# Substitutions in a minibinder against 5-formyltetrahydrofolate cyclo-ligase

Our target is 5-formyltetrahydrofolate cyclo-ligase from Methanocorpusculaceae: MTTKAELRTILKERREALSLGDRRAKGYYITCRLQELLKPYHTILAYIAKDPEVESMVIVNCLLEEGKTVVVPIIEKETHTLRLSYLTSMDQLEPGTLRVPEPLSKERPAPASSIDAVLVPMVGFDRAGHRLGYGAGYYDRFFEKNPHIPRIGMAYACQKVELIPTEPFDARMDYVVTEDEVINCR

We start from this 65-residue minibinder: PELIVVTEKEAEKLEKKYKKLADKYYFEIFEYEGKLYFLIARKVKGFKYYGYDDEDFYYYDDYYY

Predicted starting complex, target first:
Amino acid sequence: MTTKAELRTILKERREALSLGDRRAKGYYITCRLQELLKPYHTILAYIAKDPEVESMVIVNCLLEEGKTVVVPIIEKETHTLRLSYLTSMDQLEPGTLRVPEPLSKERPAPASSIDAVLVPMVGFDRAGHRLGYGAGYYDRFFEKNPHIPRIGMAYACQKVELIPTEPFDARMDYVVTEDEVINCR
Amino acid sequence: PELIVVTEKEAEKLEKKYKKLADKYYFEIFEYEGKLYFLIARKVKGFKYYGYDDEDFYYYDDYYY
Repeated sequence: MTTKAELRTILKERREALSLGDRRAKGYYITCRLQELLKPYHTILAYIAKDPEVESMVIVNCLLEEGKTVVVPIIEKETHTLRLSYLTSMDQLEPGTLRVPEPLSKERPAPASSIDAVLVPMVGFDRAGHRLGYGAGYYDRFFEKNPHIPRIGMAYACQKVELIPTEPFDARMDYVVTEDEVINCR
Repeated sequence: PELIVVTEKEAEKLEKKYKKLADKYYFEIFEYEGKLYFLIARKVKGFKYYGYDDEDFYYYDDYYY
């Protein structure tokens, strides 16, 4: 039985094998599919990607250009939770927790109740919408407190597996967006 | 954003054009599946990629997500 830790190793290697051109083209197709999926949603919680996650800066740029409201997470390491800030300008971002860009000095506190949809980073996924994350449970805790917000997992197609082992209370995605498709997991 | 298959000559022309418009547009030129592409998007003020060294997945496994 393949453990979550073993799957993380395998799937991180698959992601790392993508060339820069692969990531740019695939990222474009993901962005296009996401723009269509997000049409009914106005306030979007979007992660700021750490390479080699699916690139989100172009996505955030597109959301802001379209006049959508963007919210980004600030990592609370001590509690393994996400604090939320509106992002109205890219100039708010600075190197933050674990070297993730965060609007620390220019934070604009945002309530979770304002979020219409959440973009979720993943190491792996299956067609049922089970997500393999990085292991610290930040998004699982967020969804426990905010169970009704639509959950949109973002991944390259190569991060798909047949089955993700699940624990009780592991959050499931409502959609998964890859360069190839939008998977409806509801 | 737009993604266009281009020749090298077309890429040079577009690059010259959009370098002059860099305050309003973001663009990239890259190869994918044996073809040359030109990616372009209208950008918000302050748009840039933030560079990270994320080859150390031990932070991710131990600390968040």

Let's look at the site. The binder's strands lie against a target helix bearing Gly21, Arg24, Ala25 and Tyr28. Binder loops cover a second helix, around target Met57, Val58 and Asn61, and reach toward target Leu98. Every structure and outcome here is computed, and nothing is measured at the bench.

Each trial alters the best design so far, which we call the parent sequence.

## Trial 1: leucine 3 to asparagine, tyrosine 63 to phenylalanine

Binder Leu3, on the first strand, rests against target Tyr28, while loop residue Tyr63 meets target Leu98. In this variant, the binder's predicted hold is far weaker. No reliable pose emerges. Making a nonpolar contact polar may be costly, but we cannot separate the two substitutions.

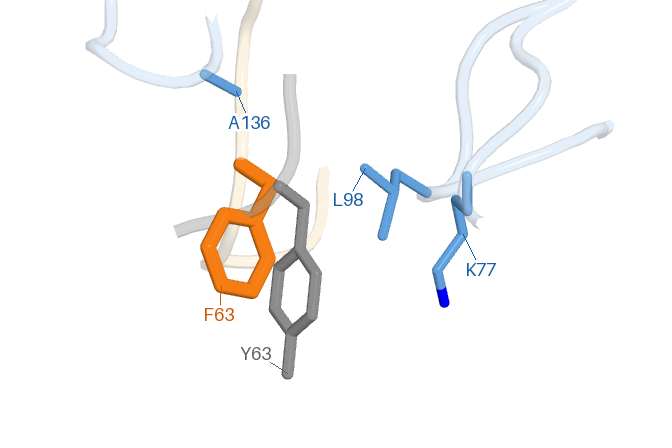
Tyrosine 63 to phenylalanine, overlaid on the parent pose, with the old side chain gray, the new one orange, and target Lys77, Leu98 and Ala136 blue. Throughout, dashed lines are the polar contacts of just the one model drawn; the discussion ignores those that don't recur across predictions.

## Trial 2: arginine 42 to lysine

Binder Arg42, on the third strand, contacts target Glu65 and hydrogen-bonds through its backbone to target Asn61. Relative to the parent sequence, lysine gives an equivalent binder in the prediction. It keeps both contacts and forms a salt bridge with Glu65, so either positive residue seems to serve. Arginine stays.

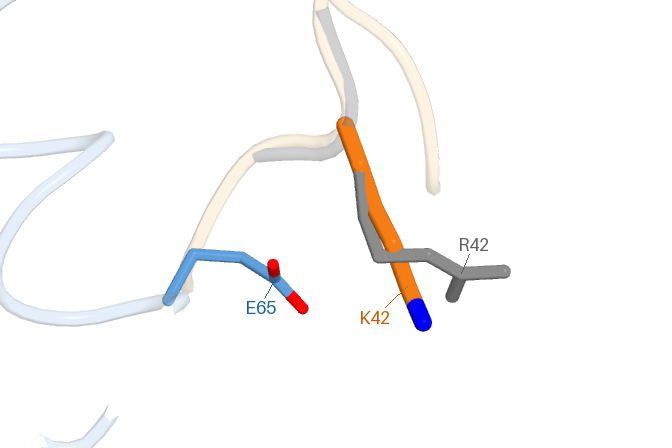
Arginine 42 to lysine, beside target Glu65.

## Trial 3: phenylalanine 30 to arginine, alanine 41 to methionine

On the second strand, binder Phe30 covers target Gly21, Arg24 and Ala25; Ala41, on the third, has no consistent partner. The variant is predicted to bind far less strongly, and its placement is uncertain. One possible cause is putting a positive charge beside target Arg24.

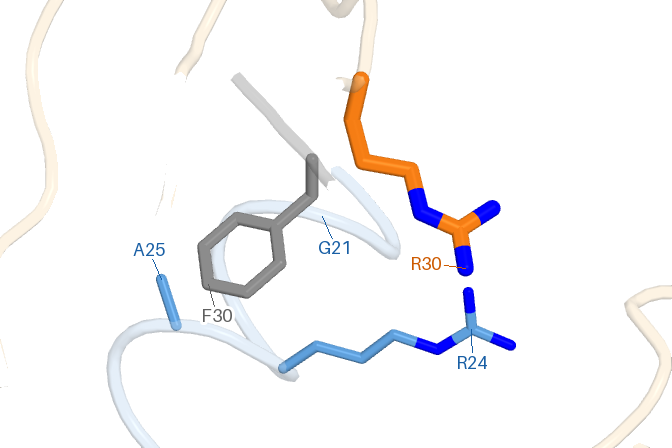
Phenylalanine 30 to arginine, with target Gly21, Arg24 and Ala25.

## Trial 4: phenylalanine 30 to valine, tyrosine 49 to glutamate

Phe30 changes again, now with binder loop residue Tyr49, which lies against target Arg24, Glu55 and Val58. The modelled hold is far weaker, with no dependable pose to inspect. Valine may be too short to cover the helix, and glutamate may repel Glu55.

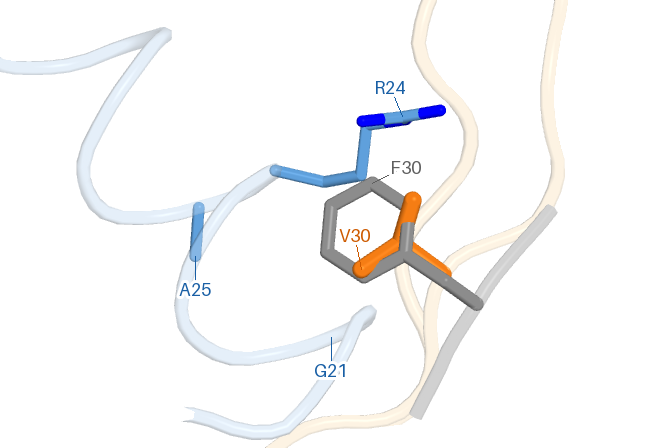
Phenylalanine 30 to valine, overlaid on the parent pose, with target Gly21, Arg24 and Ala25.

## Trial 5: phenylalanine 57 to tyrosine

Binder Phe57 sits in a loop without lasting target contact. Tyrosine makes an equivalent predicted binder. It only grazes target Pro52, so the added hydroxyl apparently has little to do. The parent sequence stands.

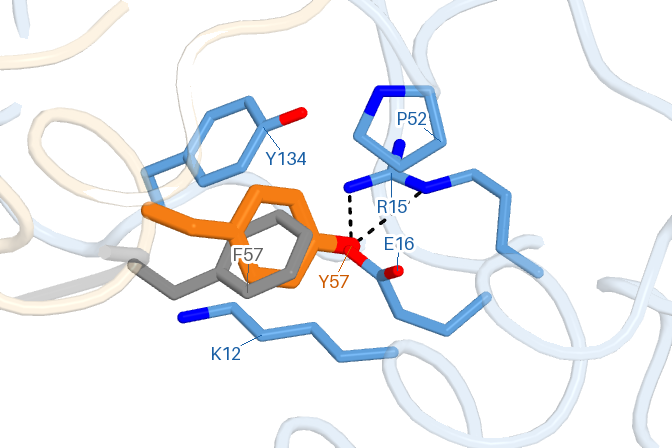
Phenylalanine 57 to tyrosine, with target residues including Pro52 and Tyr134.

## Trial 6: tyrosine 49 to leucine, phenylalanine 57 to aspartate

Here the binder loses two rings: Tyr49, against target Arg24, Glu55 and Val58, and the unengaged Phe57. The variant is expected to bind about as strongly, and we leave it behind. Leu49 just brushes target Arg24, Met57 and Val58, Asp57 finds no partner, and binder Phe47 gains target Met90. Position 49 apparently need not be aromatic.

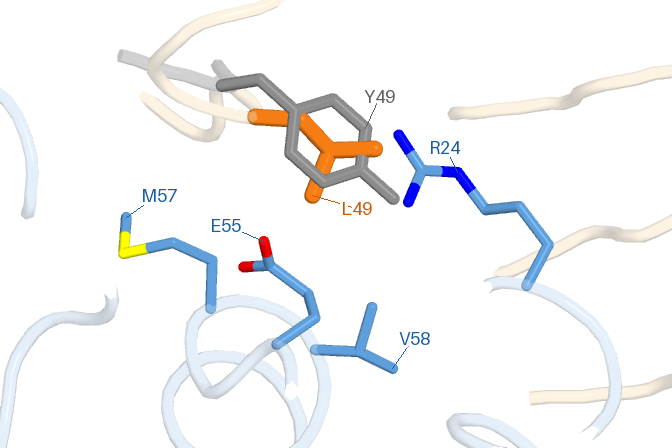
Tyrosine 49 to leucine, with target Arg24, Glu55, Met57 and Val58.

## Trial 7: lysine 45 to glutamate, phenylalanine 47 to tyrosine

In a binder loop, Lys45 skims target Ser89 and Met90, while Phe47 sits on target Met57, Val58 and Asn61. The variant's computed hold is weaker. Glu45 stays peripheral, but the pose shifts: Tyr47 trades Val58 for Met90, and binder Tyr49 loses target Glu55 and Val58. Perhaps the hydroxyl fits this largely nonpolar patch badly, though the charge reversal may contribute.

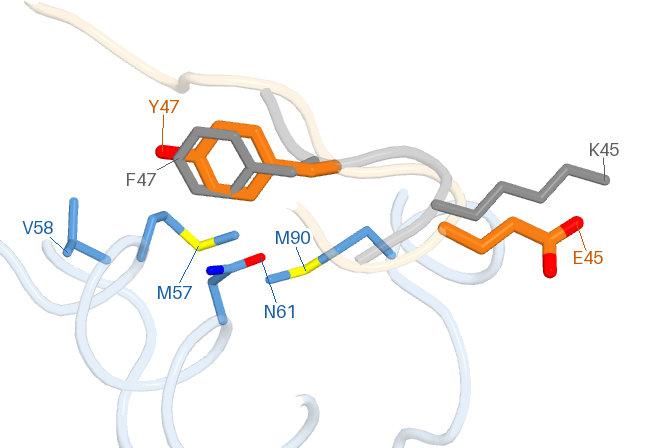
Phenylalanine 47 to tyrosine and lysine 45 to glutamate, with target Met57, Val58, Asn61 and Met90.

## Trial 8: phenylalanine 57 to aspartate

Now aspartate alone replaces the binder's unengaged Phe57. It gives an equivalent binder in the model and is not kept. Asp57 scarcely reaches target Asp51, which suggests this position contributes little in this parent sequence.

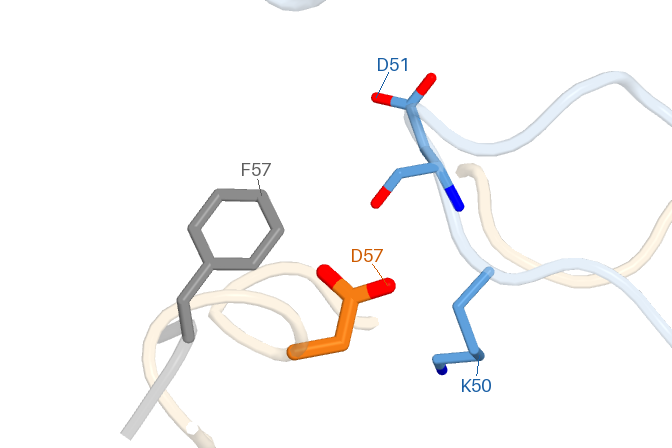
Phenylalanine 57 to aspartate, with the parent overlaid on the new pose near target Lys50 and Asp51.

## Trial 9: tyrosine 37 to arginine, leucine 39 to phenylalanine

Both sit on the binder's third strand, where Tyr37 has no regular contact and Leu39 lightly touches target Tyr28. The variant is predicted to bind more strongly and becomes the parent sequence. Arg37 hydrogen-bonds to target Tyr29, and Phe39 nestles against target Tyr28, Cys32 and Val58. The larger ring plausibly fills space between the two helices, although either substitution could supply the gain.

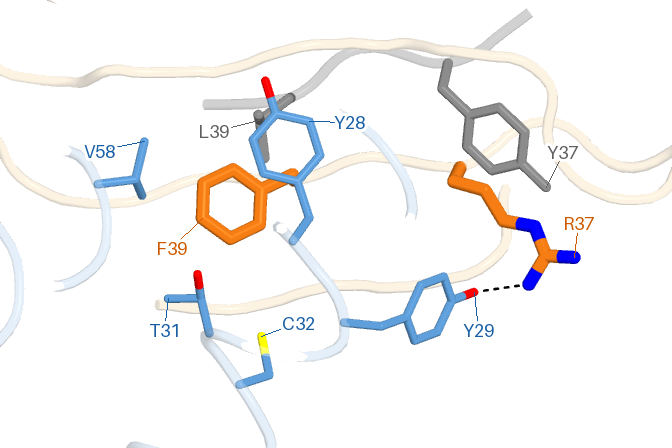
Leucine 39 to phenylalanine and tyrosine 37 to arginine, with target Tyr28, Tyr29, Thr31, Cys32 and Val58.

## Trial 10: leucine 3 to aspartate, tyrosine 49 to isoleucine

Binder Leu3 now lies against target Tyr28 and Tyr29, and Tyr49 against target Glu55 and Val58. In this variant, the predicted hold is weaker. Ile49 keeps those partners, but Asp3 only skims target Tyr29 and Cys32. Binder Tyr32 loses target Ala25, while binder Tyr59 gains target Lys50 and Val100. The likelier culprit is the loss of leucine's nonpolar packing, echoing trial 1.

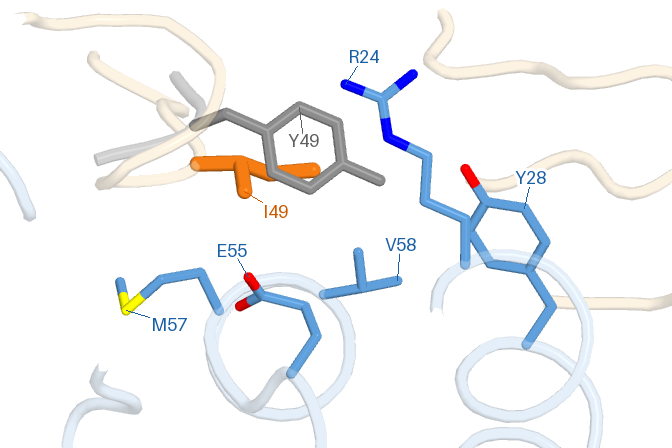
Tyrosine 49 to isoleucine, with target residues including Glu55 and Val58.

## Trial 11: phenylalanine 30 to tyrosine

In this parent sequence, binder Phe30 contacts target Ala25 and Tyr28. Tyrosine makes an equivalent predicted binder and is not adopted. It covers target Gly21, Arg24 and Ala25, suggesting that either flat ring suits the space over small helix residues.

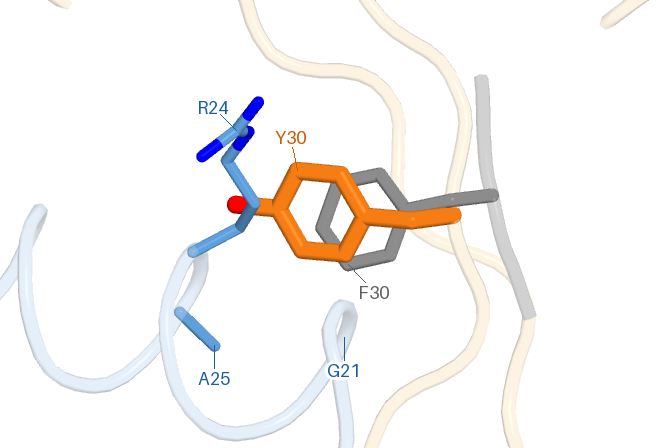
Phenylalanine 30 to tyrosine, with the parent overlaid on the new pose near target Gly21, Arg24 and Ala25.

## Trial 12: lysine 48 to glutamate, tyrosine 64 to arginine

Among the binder's loop residues, Lys48 grazes target Met57 and Tyr64 leans on target Leu98. The variant is expected to bind less strongly. Glu48 still grazes Met57. Arg64 hydrogen-bonds to the target's Ile48 backbone, meets its Lys50 and forms a salt bridge with its Glu53, while binder Tyr49 gains a hydrogen bond to target Arg24. These added contacts do not explain the decline.

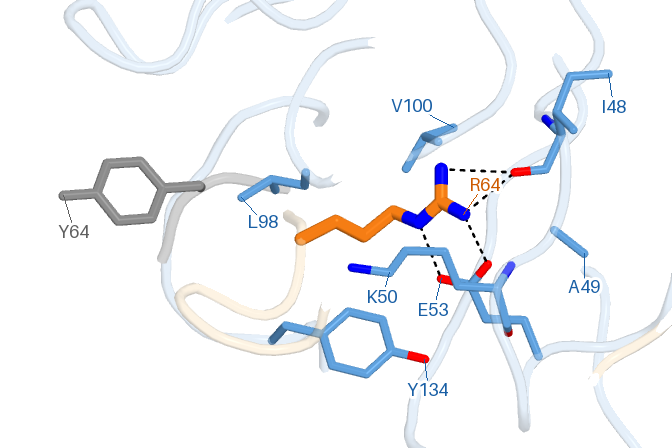
Tyrosine 64 to arginine, with the parent overlaid on the new pose near target Ile48, Lys50, Glu53 and Leu98.

## Trial 13: tyrosine 60 to aspartate

Binder loop residue Tyr60 makes glancing contact with target Lys50. With aspartate, the modelled hold is essentially unchanged. The contact remains marginal, so the opposite charges apparently form no useful pair. Tyrosine stays.

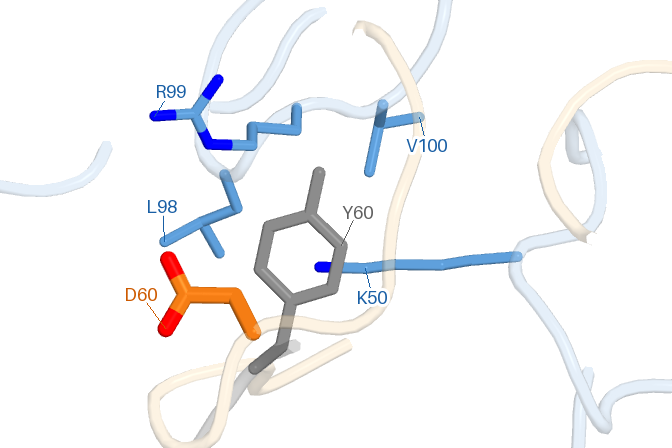
Tyrosine 60 to aspartate, with target Lys50, Leu98, Arg99 and Val100.

## Trial 14: alanine 41 to methionine

Binder Ala41 hardly reaches target Asn61 and Cys62. Relative to the parent sequence, methionine makes a better predicted binder, and we carry it forward. Met41 presses against target Val58 and Asn61, probably filling room that alanine leaves empty. Binder Tyr58 also gains a backbone-to-backbone hydrogen bond with target Arg99. Recall trial 3: Arg30 now looks the likelier problem there, although the parent sequence differs.

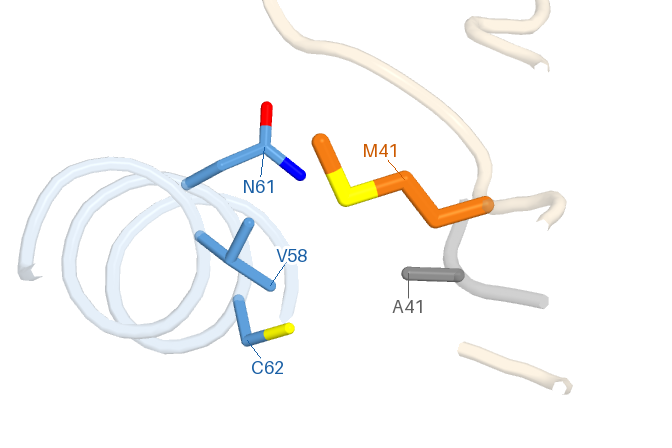
Alanine 41 to methionine, with target Val58, Asn61 and Cys62.

## Trial 15: aspartate 53 to tyrosine

Binder Asp53, in a loop, has no stable target partner. The tyrosine variant is predicted to bind about as strongly and is set aside. Tyr53 reaches target Leu20, but binder Tyr58 loses its bond to target Arg99, so the changes may cancel.

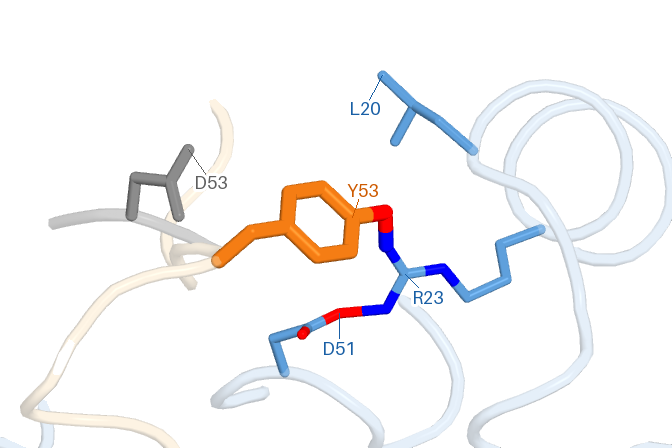
Aspartate 53 to tyrosine, with target Leu20, Arg23 and Asp51.

## Trial 16: arginine 42 to lysine

Binder Arg42 now has a salt bridge with target Glu65, alongside its backbone bond to target Asn61. With lysine, the computed hold is again about unchanged. Both interactions survive, probably because charge and backbone are preserved, though binder Tyr58 loses its bond to target Arg99. We keep arginine.

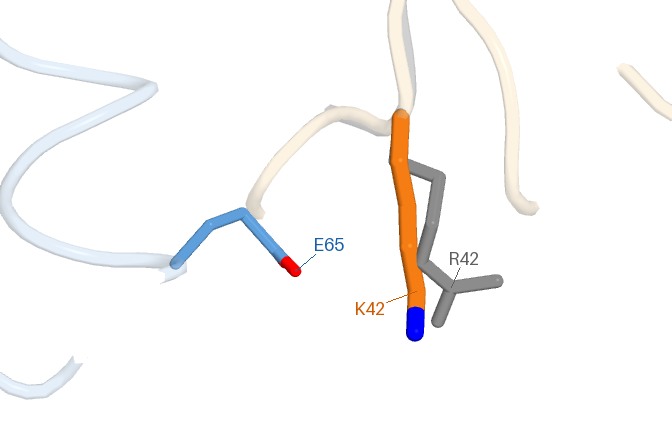
Arginine 42 to lysine, next to target Glu65.

## Tyrosine 37 to arginine, leucine 39 to phenylalanine and alanine 41 to methionine together

The best design comes from trial 14 and is predicted to bind far better than the start, with a confidently modelled interface: PELIVVTEKEAEKLEKKYKKLADKYYFEIFEYEGKLRFFIMRKVKGFKYYGYDDEDFYYYDDYYY

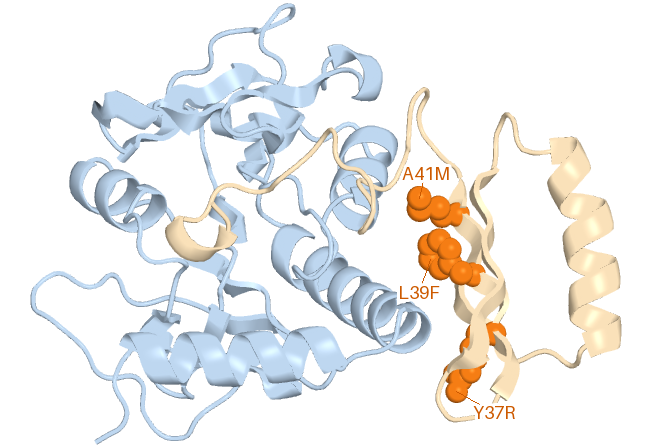
The final complex, with the target pale blue, the binder pale orange and the substituted side chains as orange spheres.

So what does this target want? The predictions favor nonpolar coverage of its two helices. On the binder, that means leucine at 3 against target Tyr28, an aromatic ring at 30 over target Gly21 and Ala25, and bulky hydrophobic residues at 39, 41 and 47 around target Val58. Of these, only methionine 41 shows a gain on its own. Phe39 arrives with Arg37, whose hydrogen bond is not among the final contacts.

At binder position 42, either arginine or lysine complements target Glu65. Position 49 tolerates leucine, and loop positions 53, 57 and 60 accept the substitutions tried.

The predictions disfavor variants with polar residues at 3, arginine or valine at 30, tyrosine at 47, or glutamate at 48 with arginine at 64, though each warning comes from paired substitutions. Overall, they favor filling nonpolar gaps beside the binder's strands over adding contacts from its loops.